Fitting an antibody to a charged patch on a Devosia ArsR-type protein

The site on this HTH arsR-type domain-containing protein from an unclassified Devosia poses a problem of mixed chemistry. Acidic D20, E24 and E31 are interspersed with basic R23, R25 and R27, beside nonpolar L21, P26 and F36. A binder has to cover the greasy parts without stranding the charges it takes out of water. All structures and binding outcomes here are computer predictions, not measurements.

Target: MLPSDQFAALADETRCALIDLLRERPRAVHELAAAFAISRPAISRHLRVLKEAGLIGEERDGRENVYSLKRHRLRQLSTWLEQFGPARKVTEKPPEEAQAEFDL

Starting antibody Fv: VH: EVQLQQSGAEIVRSGASVKLSCAASGFNLSKGYVHWVKQRPEQGLEWIGWILPKYKLTAYAPKFQGKATMTADTSSNTAYLQLSRLTSEDTAVYFCNGVENISEDYIANYWGQGTTLTVSS VL: DVLMTQTPLSLPVSLGDQASISCRSSQSLLLTDGNNYLEWYLQKPGQSPKLLIYKASNRFSGVPDRFSGSGSGTDFTLKISRVEAEDLGVYYCFQSASQDETFGGGTKLEIK

Predicted complex (target, then binder):
Amino acid sequence: MLPSDQFAALADETRCALIDLLRERPRAVHELAAAFAISRPAISRHLRVLKEAGLIGEERDGRENVYSLKRHRLRQLSTWLEQFGPARKVTEKPPEEAQAEFDL
Amino acid sequence: EVQLQQSGAEIVRSGASVKLSCAASGFNLSKGYVHWVKQRPEQGLEWIGWILPKYKLTAYAPKFQGKATMTADTSSNTAYLQLSRLTSEDTAVYFCNGVENISEDYIANYWGQGTTLTVSS
Amino acid sequence: DVLMTQTPLSLPVSLGDQASISCRSSQSLLLTDGNNYLEWYLQKPGQSPKLLIYKASNRFSGVPDRFSGSGSGTDFTLKISRVEAEDLGVYYCFQSASQDETFGGGTKLEIK
């Protein structure tokens, strides 16, 4: 998956906020919708964009869909960004190779 | 050094409103959650809700819907709790609690000293 | 609405004793990521609460290793292997697994 697809999914303040809520724990769609002052169909559309970009997972838990953050996919994106950063200190661990993370 | 400094004790008439503050230093409110907790005299802890100041998102316990309003000013690094239509049941100590999930296995958790609210007839 | 039931309500001990506090939730706190969203707090007299344990078993920074949390799903236990005077106060369990987050009723740890 190209980083551009993931960046496009993150280029929205609502979707960034959804990611931050899911960073704490998995959440049901009704919990996510209740936190925002926009409609439940609008929240569901945002979740679909994040899911199609591979940044979140969806599981059925009883009667509701539960969303969780795919942390390994975000780490891949972080690793890609670090290629452009300052030189690492000798004593620091290097980030994981971006290619290794794509072996999913 | 991290501090959550809460505003001073308040004595307020029944029916009025009050706004309590929680000023953070050494902890950036934009990086985490602020929870509010109520404790009535000689009683246990009650969760009021949380605010996520970066996005101005909130969640409230059902008991506090319409009673409590949480806000934050990220430029002053201060969270607020407003309580409306005060009654004797609102007489309590109110705590703020700052929480940041730094990683899956590492969190920051800080408490203010509490603000005593007394509601008079 | 998740009900959190703590037992006992009061736990008299001698210094050096082992103490065990139970917390039961009306719903499972184990979420789809495999974590239990259960915390333990201590409130000493006249003080703010302090976090001891998060995600059921992880000790918070600076908490002595005589404190341990265990359990999963609906049944959780906090153990203190050798009670010290600084451990006295009221212990609360807290669930953050649901939208309506809740405290247990508290357990007062006090000297016999």

Numbering is sequential along each chain. Antibody residues are labelled heavy or light, and unlabelled residues belong to the target. Each round is compared with the parent sequence, the best design so far.

Round 1 is heavy W50Q + Y55K with light S96E + S98R. Heavy W50 rests on L21, heavy Y55 covers E13, C16, A17 and D20 while hydrogen bonding to D20, and both serines make backbone hydrogen bonds with R25. If these mutations are made, the binder is predicted to bind far worse. No reliable complex emerges. Losing two aromatic surfaces while adding three charges is a plausible cause.

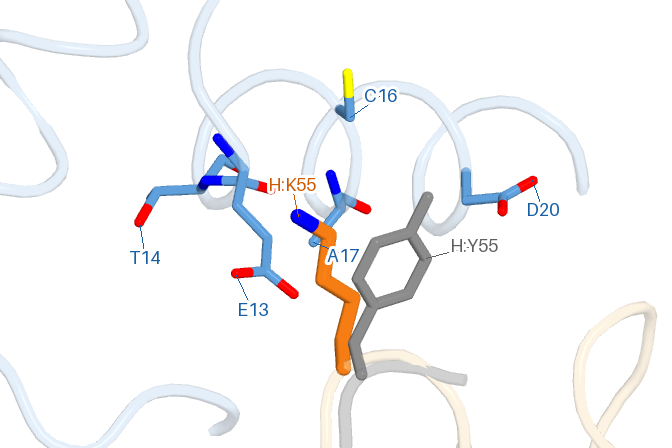
Heavy Y55K overlaid on the parent's pose near E13, C16, A17 and D20, with the old side chain gray, the new one orange and target residues blue. Dashes in these pictures mark polar contacts in a single prediction; some don't hold up in repeat predictions, and the text doesn't count them.

Round 2 is heavy Y55F + T58Y with light D33Y + Y37D. Besides heavy Y55, this involves heavy T58, which grazes A35, light D33 on P26, and light Y37 on R25 and P26. What the set does to predicted binding is weaken it severely, leaving the pose uncertain. Phenylalanine cannot hydrogen bond to D20 and aspartate offers P26 little surface, so either could contribute.

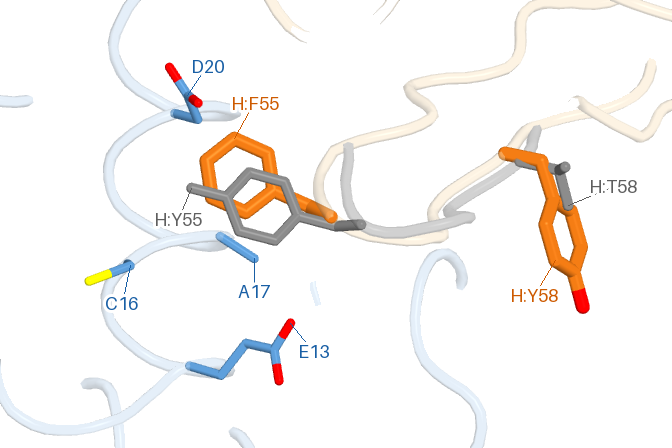
Heavy Y55F + T58Y overlaid on the parent's pose near C16, A17 and D20.

Round 3 is light D33F + Q99E, where the old residues touch P26 and E31 respectively. Swap these in and the model gives a much weaker binder, with no dependable placement. A new carboxylate beside E31 may be repelled, though the phenylalanine could also be responsible.

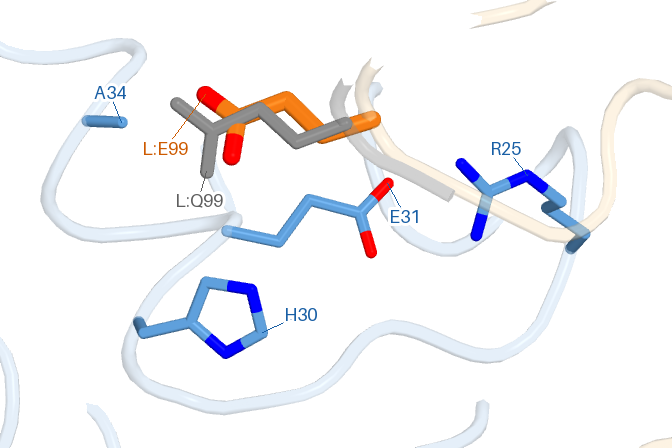
Light Q99E with R25, H30 and E31.

Round 4 is light L31I + S96D. The leucine lies against R25 and P26, and the serine's backbone bonds to R25. The pair renders the binder far less sticky in the prediction, and no clear pose results. Isoleucine's earlier branching may fit poorly, or aspartate may suffer from nearby E24, but there are no contacts to settle it.

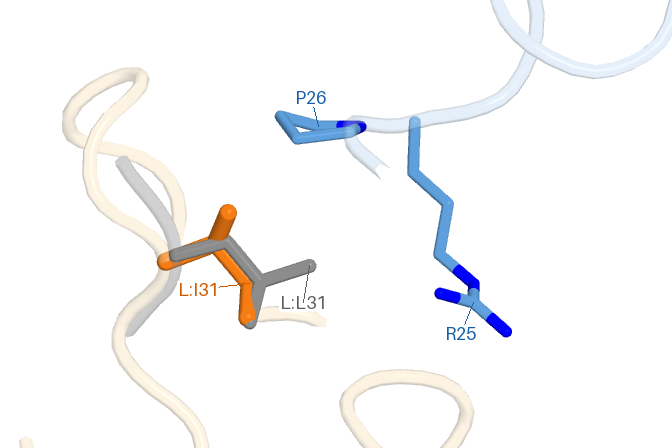
Light L31I overlaid on the parent's pose beside R25 and P26.

Round 5 is heavy Y55V + T58V, changing the tyrosine bonded to D20 and the threonine skimming A35. Predicted affinity is compromised. Heavy V55 reaches only A17, while heavy V58 still skims A35. Heavy K54 gains a salt bridge to D20 and heavy K31 a backbone bond to R23, but these apparently cannot replace the ring's broad coverage of the helix.

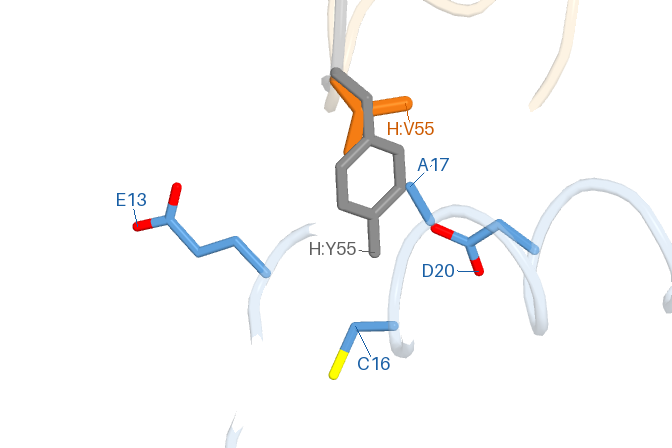
Heavy Y55V with E13, C16, A17 and D20.

Round 6 is heavy E104D with light L31T + D33E + S96N. Heavy E104 leans on R71, and the three light residues meet R25 and P26. This form is expected to grip less tightly. The pose moves, and light E33 gains a salt bridge to R71, but heavy D104 loses R71 and light T31 loses R25. Light N96 keeps its backbone bond, while light Y37 trades P26 for a bond to the E24 backbone. Lost packing seems to outweigh the polar gains.

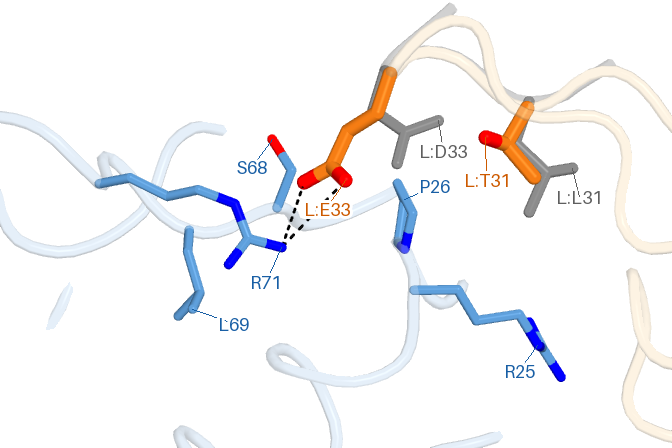
Light D33E + L31T with R25, P26 and R71.

Round 7 is heavy T58L with light D33E + A97Y + Q99T. The old residues graze A35, touch P26, bond to R25 through the backbone and touch E31, respectively. With these mutations, the binder is predicted to bind far worse and has no trustworthy pose. A bulky tyrosine might disturb the loop holding R25, but that is a guess.

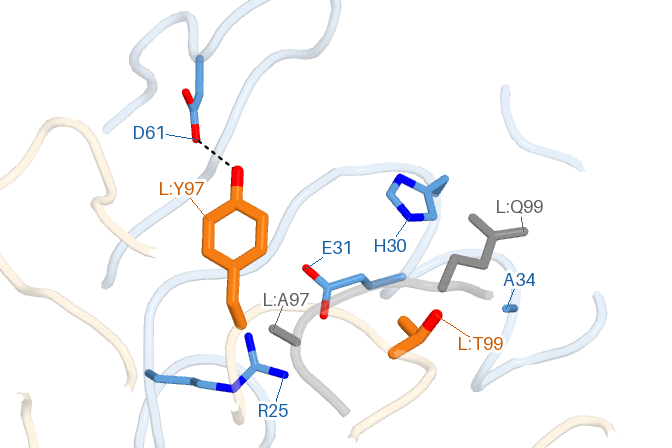
Light Q99T + A97Y with R25, H30 and E31.

Round 8 is heavy N101Y with light Q99S. The asparagine makes a backbone bond to R23, and the glutamine touches E31. Their computed effect on binding is to strengthen it, and this becomes the parent sequence. Heavy Y101 keeps the R23 bond and both lies against and hydrogen bonds to E24, displacing heavy Y33 from that role as the pose adjusts. Light S99 still touches E31. A ring tipped with a hydroxyl suits a glutamate, though the serine may share the credit.

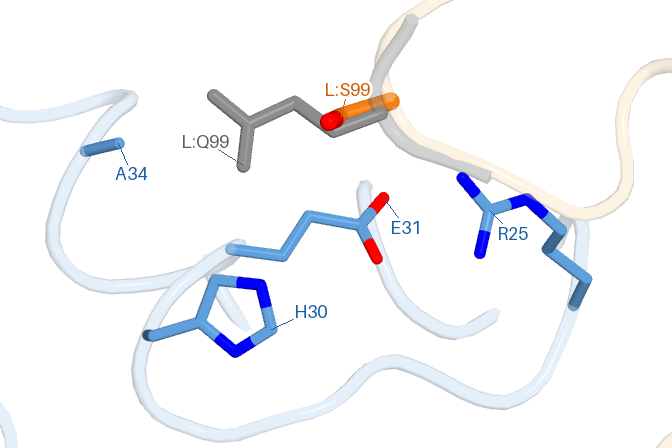
Light Q99S with R25, H30 and E31.

Round 9 is heavy L29I + K54P + Y101H + Y106E. Only heavy Y101 has steady contacts, with R23 and E24. Swap these in and predicted binding ends up about level with the parent sequence, which stays. Heavy H101 keeps the backbone bond and E24 packing but loses the E24 hydrogen bond, and heavy P54 brushes E13. New packing of heavy Y33 on E24 and heavy L52 on L21 may compensate.

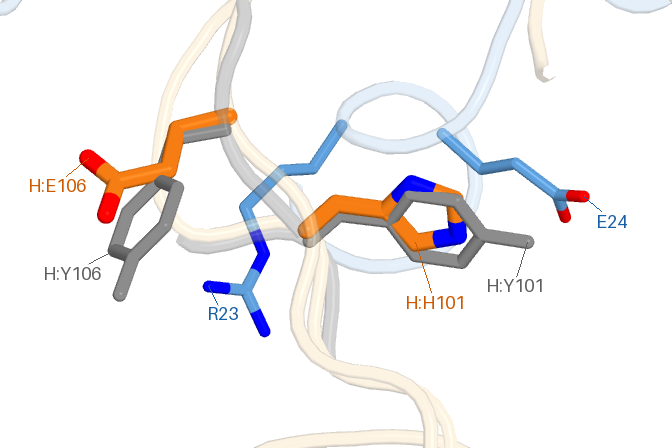
Heavy Y101H + Y106E with R23 and E24.

Round 10 is heavy Y101F + E104G with light L31W + T32N. The heavy pair engages R23, E24 and R71, and the light pair R25, P26, E59 and D61. The mutations render the modelled binder less sticky. Light W31 adds V66 and light N32 bonds to E59, but heavy F101 cannot bond to E24, heavy G104 leaves R71, and light A97 releases R25. Those losses together probably outweigh the extra surface.

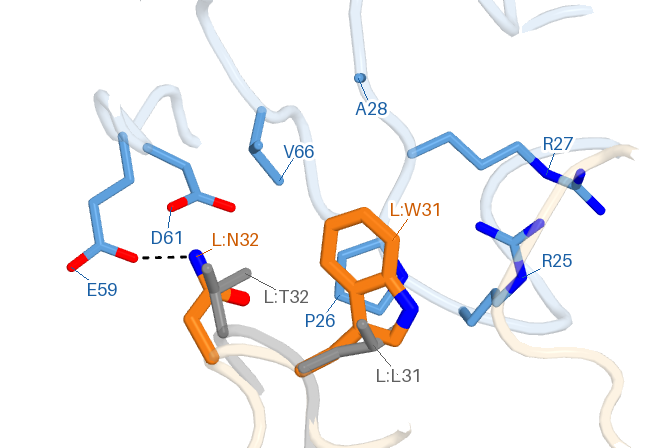
Light L31W + T32N with R25, P26, E59 and V66.

Round 11 is heavy Y33N + Y55S with light L31Y + D33F. Heavy Y33 now bonds to R27, heavy Y55 covers the helix around D20, and the light pair sits on P26, with the leucine also on R25. Predicted affinity is badly compromised. Heavy N33 only grazes E24, and heavy S55 bonds to D20 but abandons E13 and C16. Light Y31 bonds to R25 and E31, and light F33 adds E59 and S68. However, the pose shifts and backbone bonds from heavy Y101 to R23 and light S98 to R25 break, suggesting that the new contacts come at the expense of the central fit.

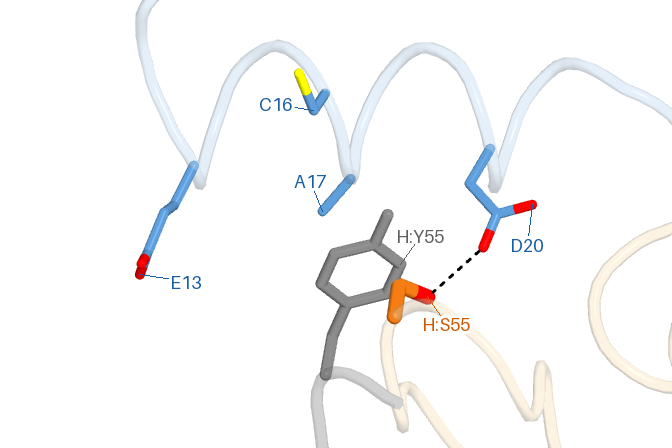
Heavy Y55S with E13, C16, A17 and D20.

Round 12 is heavy K31F + Y33Q + W50Y with light L31F. The old residues meet R23, R27, L21 and the R25/P26 pair, respectively. This form is predicted to grip far less tightly. Heavy F31 keeps its backbone bond, but heavy Q33 loses R27, heavy Y50 hardly reaches L21, and both light F31 and light A97 let go of R25. Aromatic character alone seems a poor substitute for the right shape.

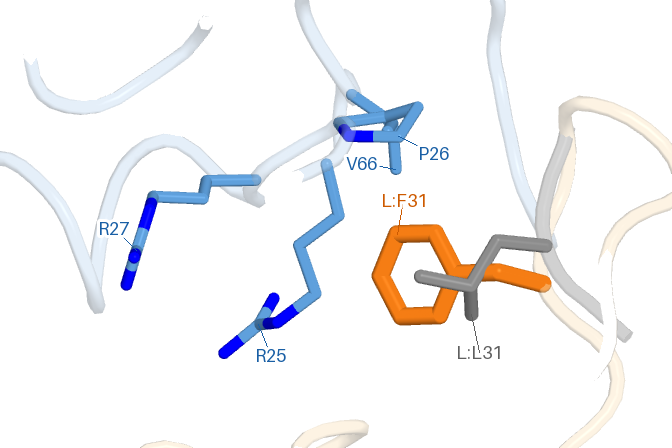
Light L31F with R25, P26 and V66.

Round 13 is heavy D105N with light T32V + S98A + E101Y. Heavy D105 has no steady contact, light T32 touches E59 and D61, light S98 bonds to R25 through its backbone, and light E101 sits near the like-charged E24. If these are made, the binder is expected to bind better, and all four carry into the parent sequence. In an adjusted pose, light Y101 packs against and hydrogen bonds to both E24 and R25. Light V32 settles on P26 and V66, light A98 keeps its bond, and heavy N105 brushes E97. Heavy Y33 and heavy L52 gain packing on E24 and L21. Replacing repulsion with hydrogen bonds is the likeliest benefit, although no mutation is isolated.

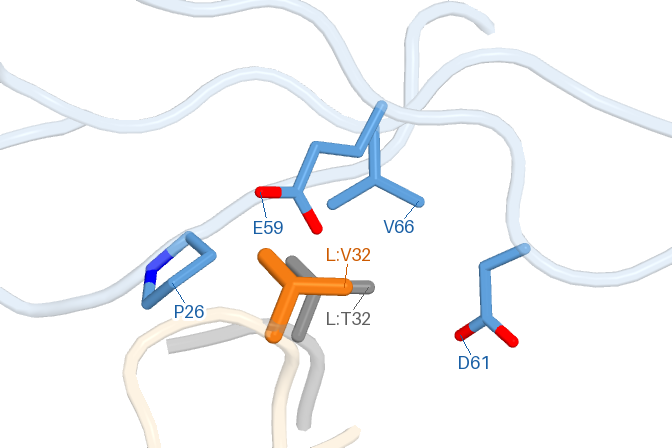
Light T32V with P26, E59, D61 and V66.

Round 14 is heavy P53A + A108L, neither position having a steady contact. What they do to predicted binding is leave it roughly as is, so they are not kept. The pose shifts, but heavy L108 merely brushes E97 and heavy A53 finds no partner, presumably too little to matter.

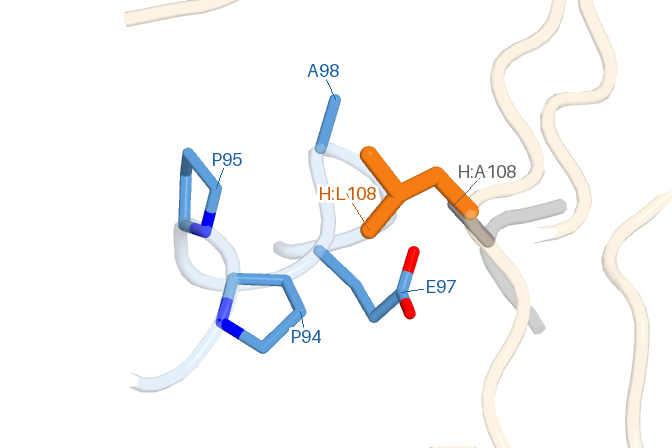
Heavy A108L with P95, E97 and A98.

Round 15 is heavy Y101I + Y106W with light Y37D + Y54L. Heavy Y101 holds R23 and E24, heavy Y106 skims E97 and A98, light Y37 covers R25 and P26, and light Y54 has no steady contact. Swap these in and a much weaker binder is predicted. Heavy I101 loses the E24 hydrogen bond, light D37 loses P26, and the shifted pose breaks the heavy Y55 bond to D20. Heavy W106 finds P94, apparently a poor return for those losses.

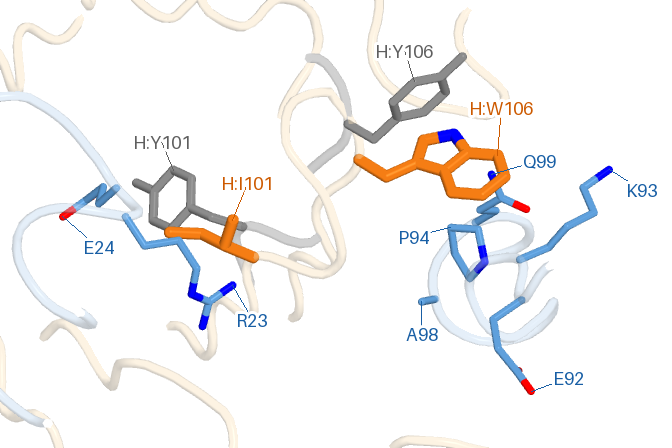
Heavy Y106W + Y101I with R23, E24 and P94.

Round 16 is heavy L57I + Y110H with light S96V + A98T. Heavy L57 covers L21 and F36, heavy Y110 touches F102, and both light residues make backbone bonds to R25. The set renders the binder about as sticky as before in the model, and the parent sequence stands. Heavy I57 keeps its partners and adds A35, while heavy H110 loses F102. Both R25 bonds survive a shift in pose, suggesting that modest, uncharged side chains can support this main-chain interaction.

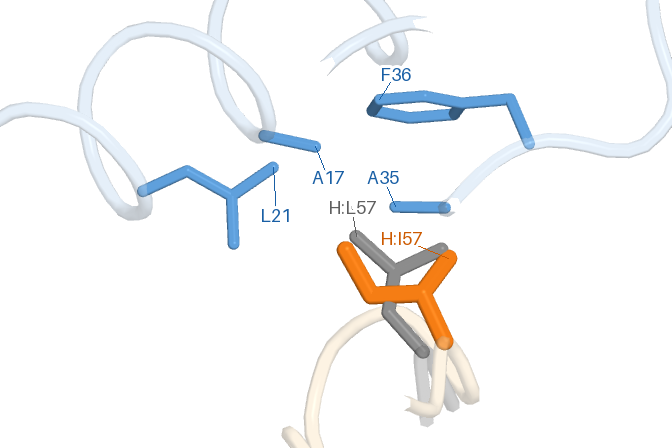
Heavy L57I with L21, A35 and F36.

Round 17 is heavy E104Y + I107A with light S61R + Y101H. Heavy E104 touches R71, heavy I107 has no steady partner, light S61 grazes Q99, and light Y101 holds E24 and R25. Predicted affinity is reduced. Heavy Y104 still touches R71 and light R61 makes only glancing contacts, while light H101 loses both hydrogen bonds and scarcely reaches R25. Histidine is probably too short here, though losing the charge near R71 may also count.

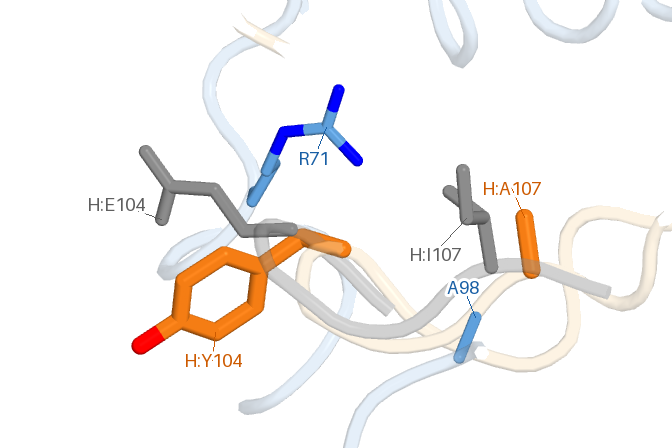
Heavy E104Y + I107A with R71 and A98.

Round 18 is heavy K31R with light F60R. The lysine brushes R23, and the phenylalanine brushes Q99 and A100. This form is computed to grip about as tightly as the parent sequence and is not kept. Heavy R31 still brushes R23, light R60 has no steady contact, and heavy Y33 slips off E24 as the pose moves. Both mutated positions look peripheral.

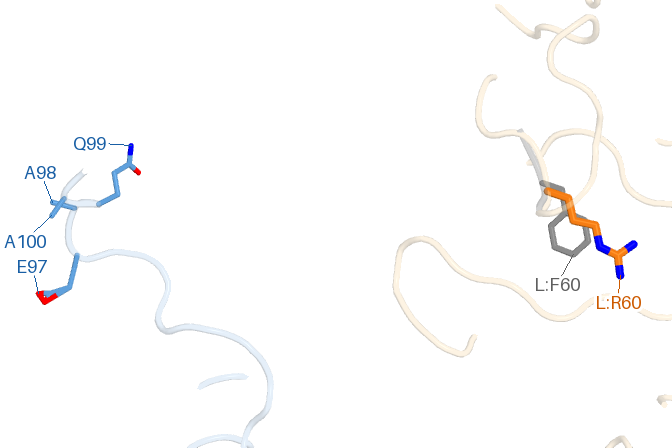
Light F60R with A98, Q99 and A100.

The best design is therefore the round 13 sequence, carrying heavy N101Y + D105N and light T32V + S98A + Q99S + E101Y. It is predicted to bind better than the start, with a confidently modelled interface.

Final sequence: VH: EVQLQQSGAEIVRSGASVKLSCAASGFNLSKGYVHWVKQRPEQGLEWIGWILPKYKLTAYAPKFQGKATMTADTSSNTAYLQLSRLTSEDTAVYFCNGVEYISENYIANYWGQGTTLTVSS VL: DVLMTQTPLSLPVSLGDQASISCRSSQSLLLVDGNNYLEWYLQKPGQSPKLLIYKASNRFSGVPDRFSGSGSGTDFTLKISRVEAEDLGVYYCFQSAASDYTFGGGTKLEIK

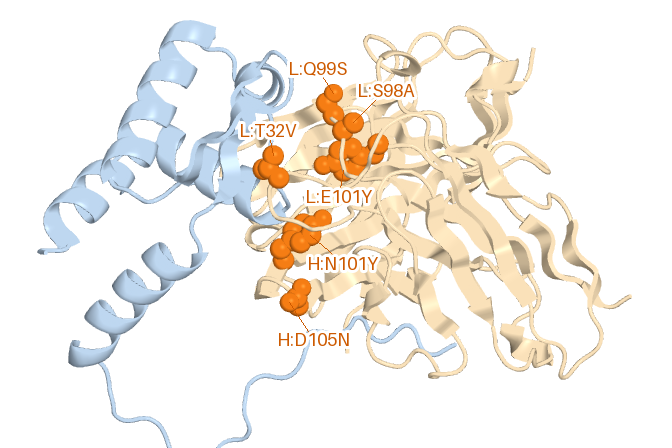
The final complex, with the target pale blue, the binder pale orange and side chains that differ from the start as orange spheres.

The predictions favor a binder that surrounds R23 through P26 with uncharged rings and backbone hydrogen bonds. Tyrosines at heavy 101 and light 101 supply both surface and hydrogen bonds to E24, with the light one also holding R25. Light 96 to 98 engage R25 through the backbone and do best with small, neutral side chains. Light L31, V32 and Y37 cover P26. On the neighboring helical face, heavy Y55 supplies a ring and a hydroxyl for D20, while heavy W50, L52 and a leucine or isoleucine at heavy 57 cover L21. Heavy Y33 bonds to R27, and heavy E104 meets R71.

The predictions disfavor acids at light 37, 96, 99 and 101, near the target's E24 to E31 stretch. Every variant replacing heavy Y33, W50, Y55 or E104, or light L31 or D33, also fares worse. Because mutations always come in groups, these are patterns rather than individual verdicts, but they favor preserving the central packing over adding salt bridges or bulk at its edges.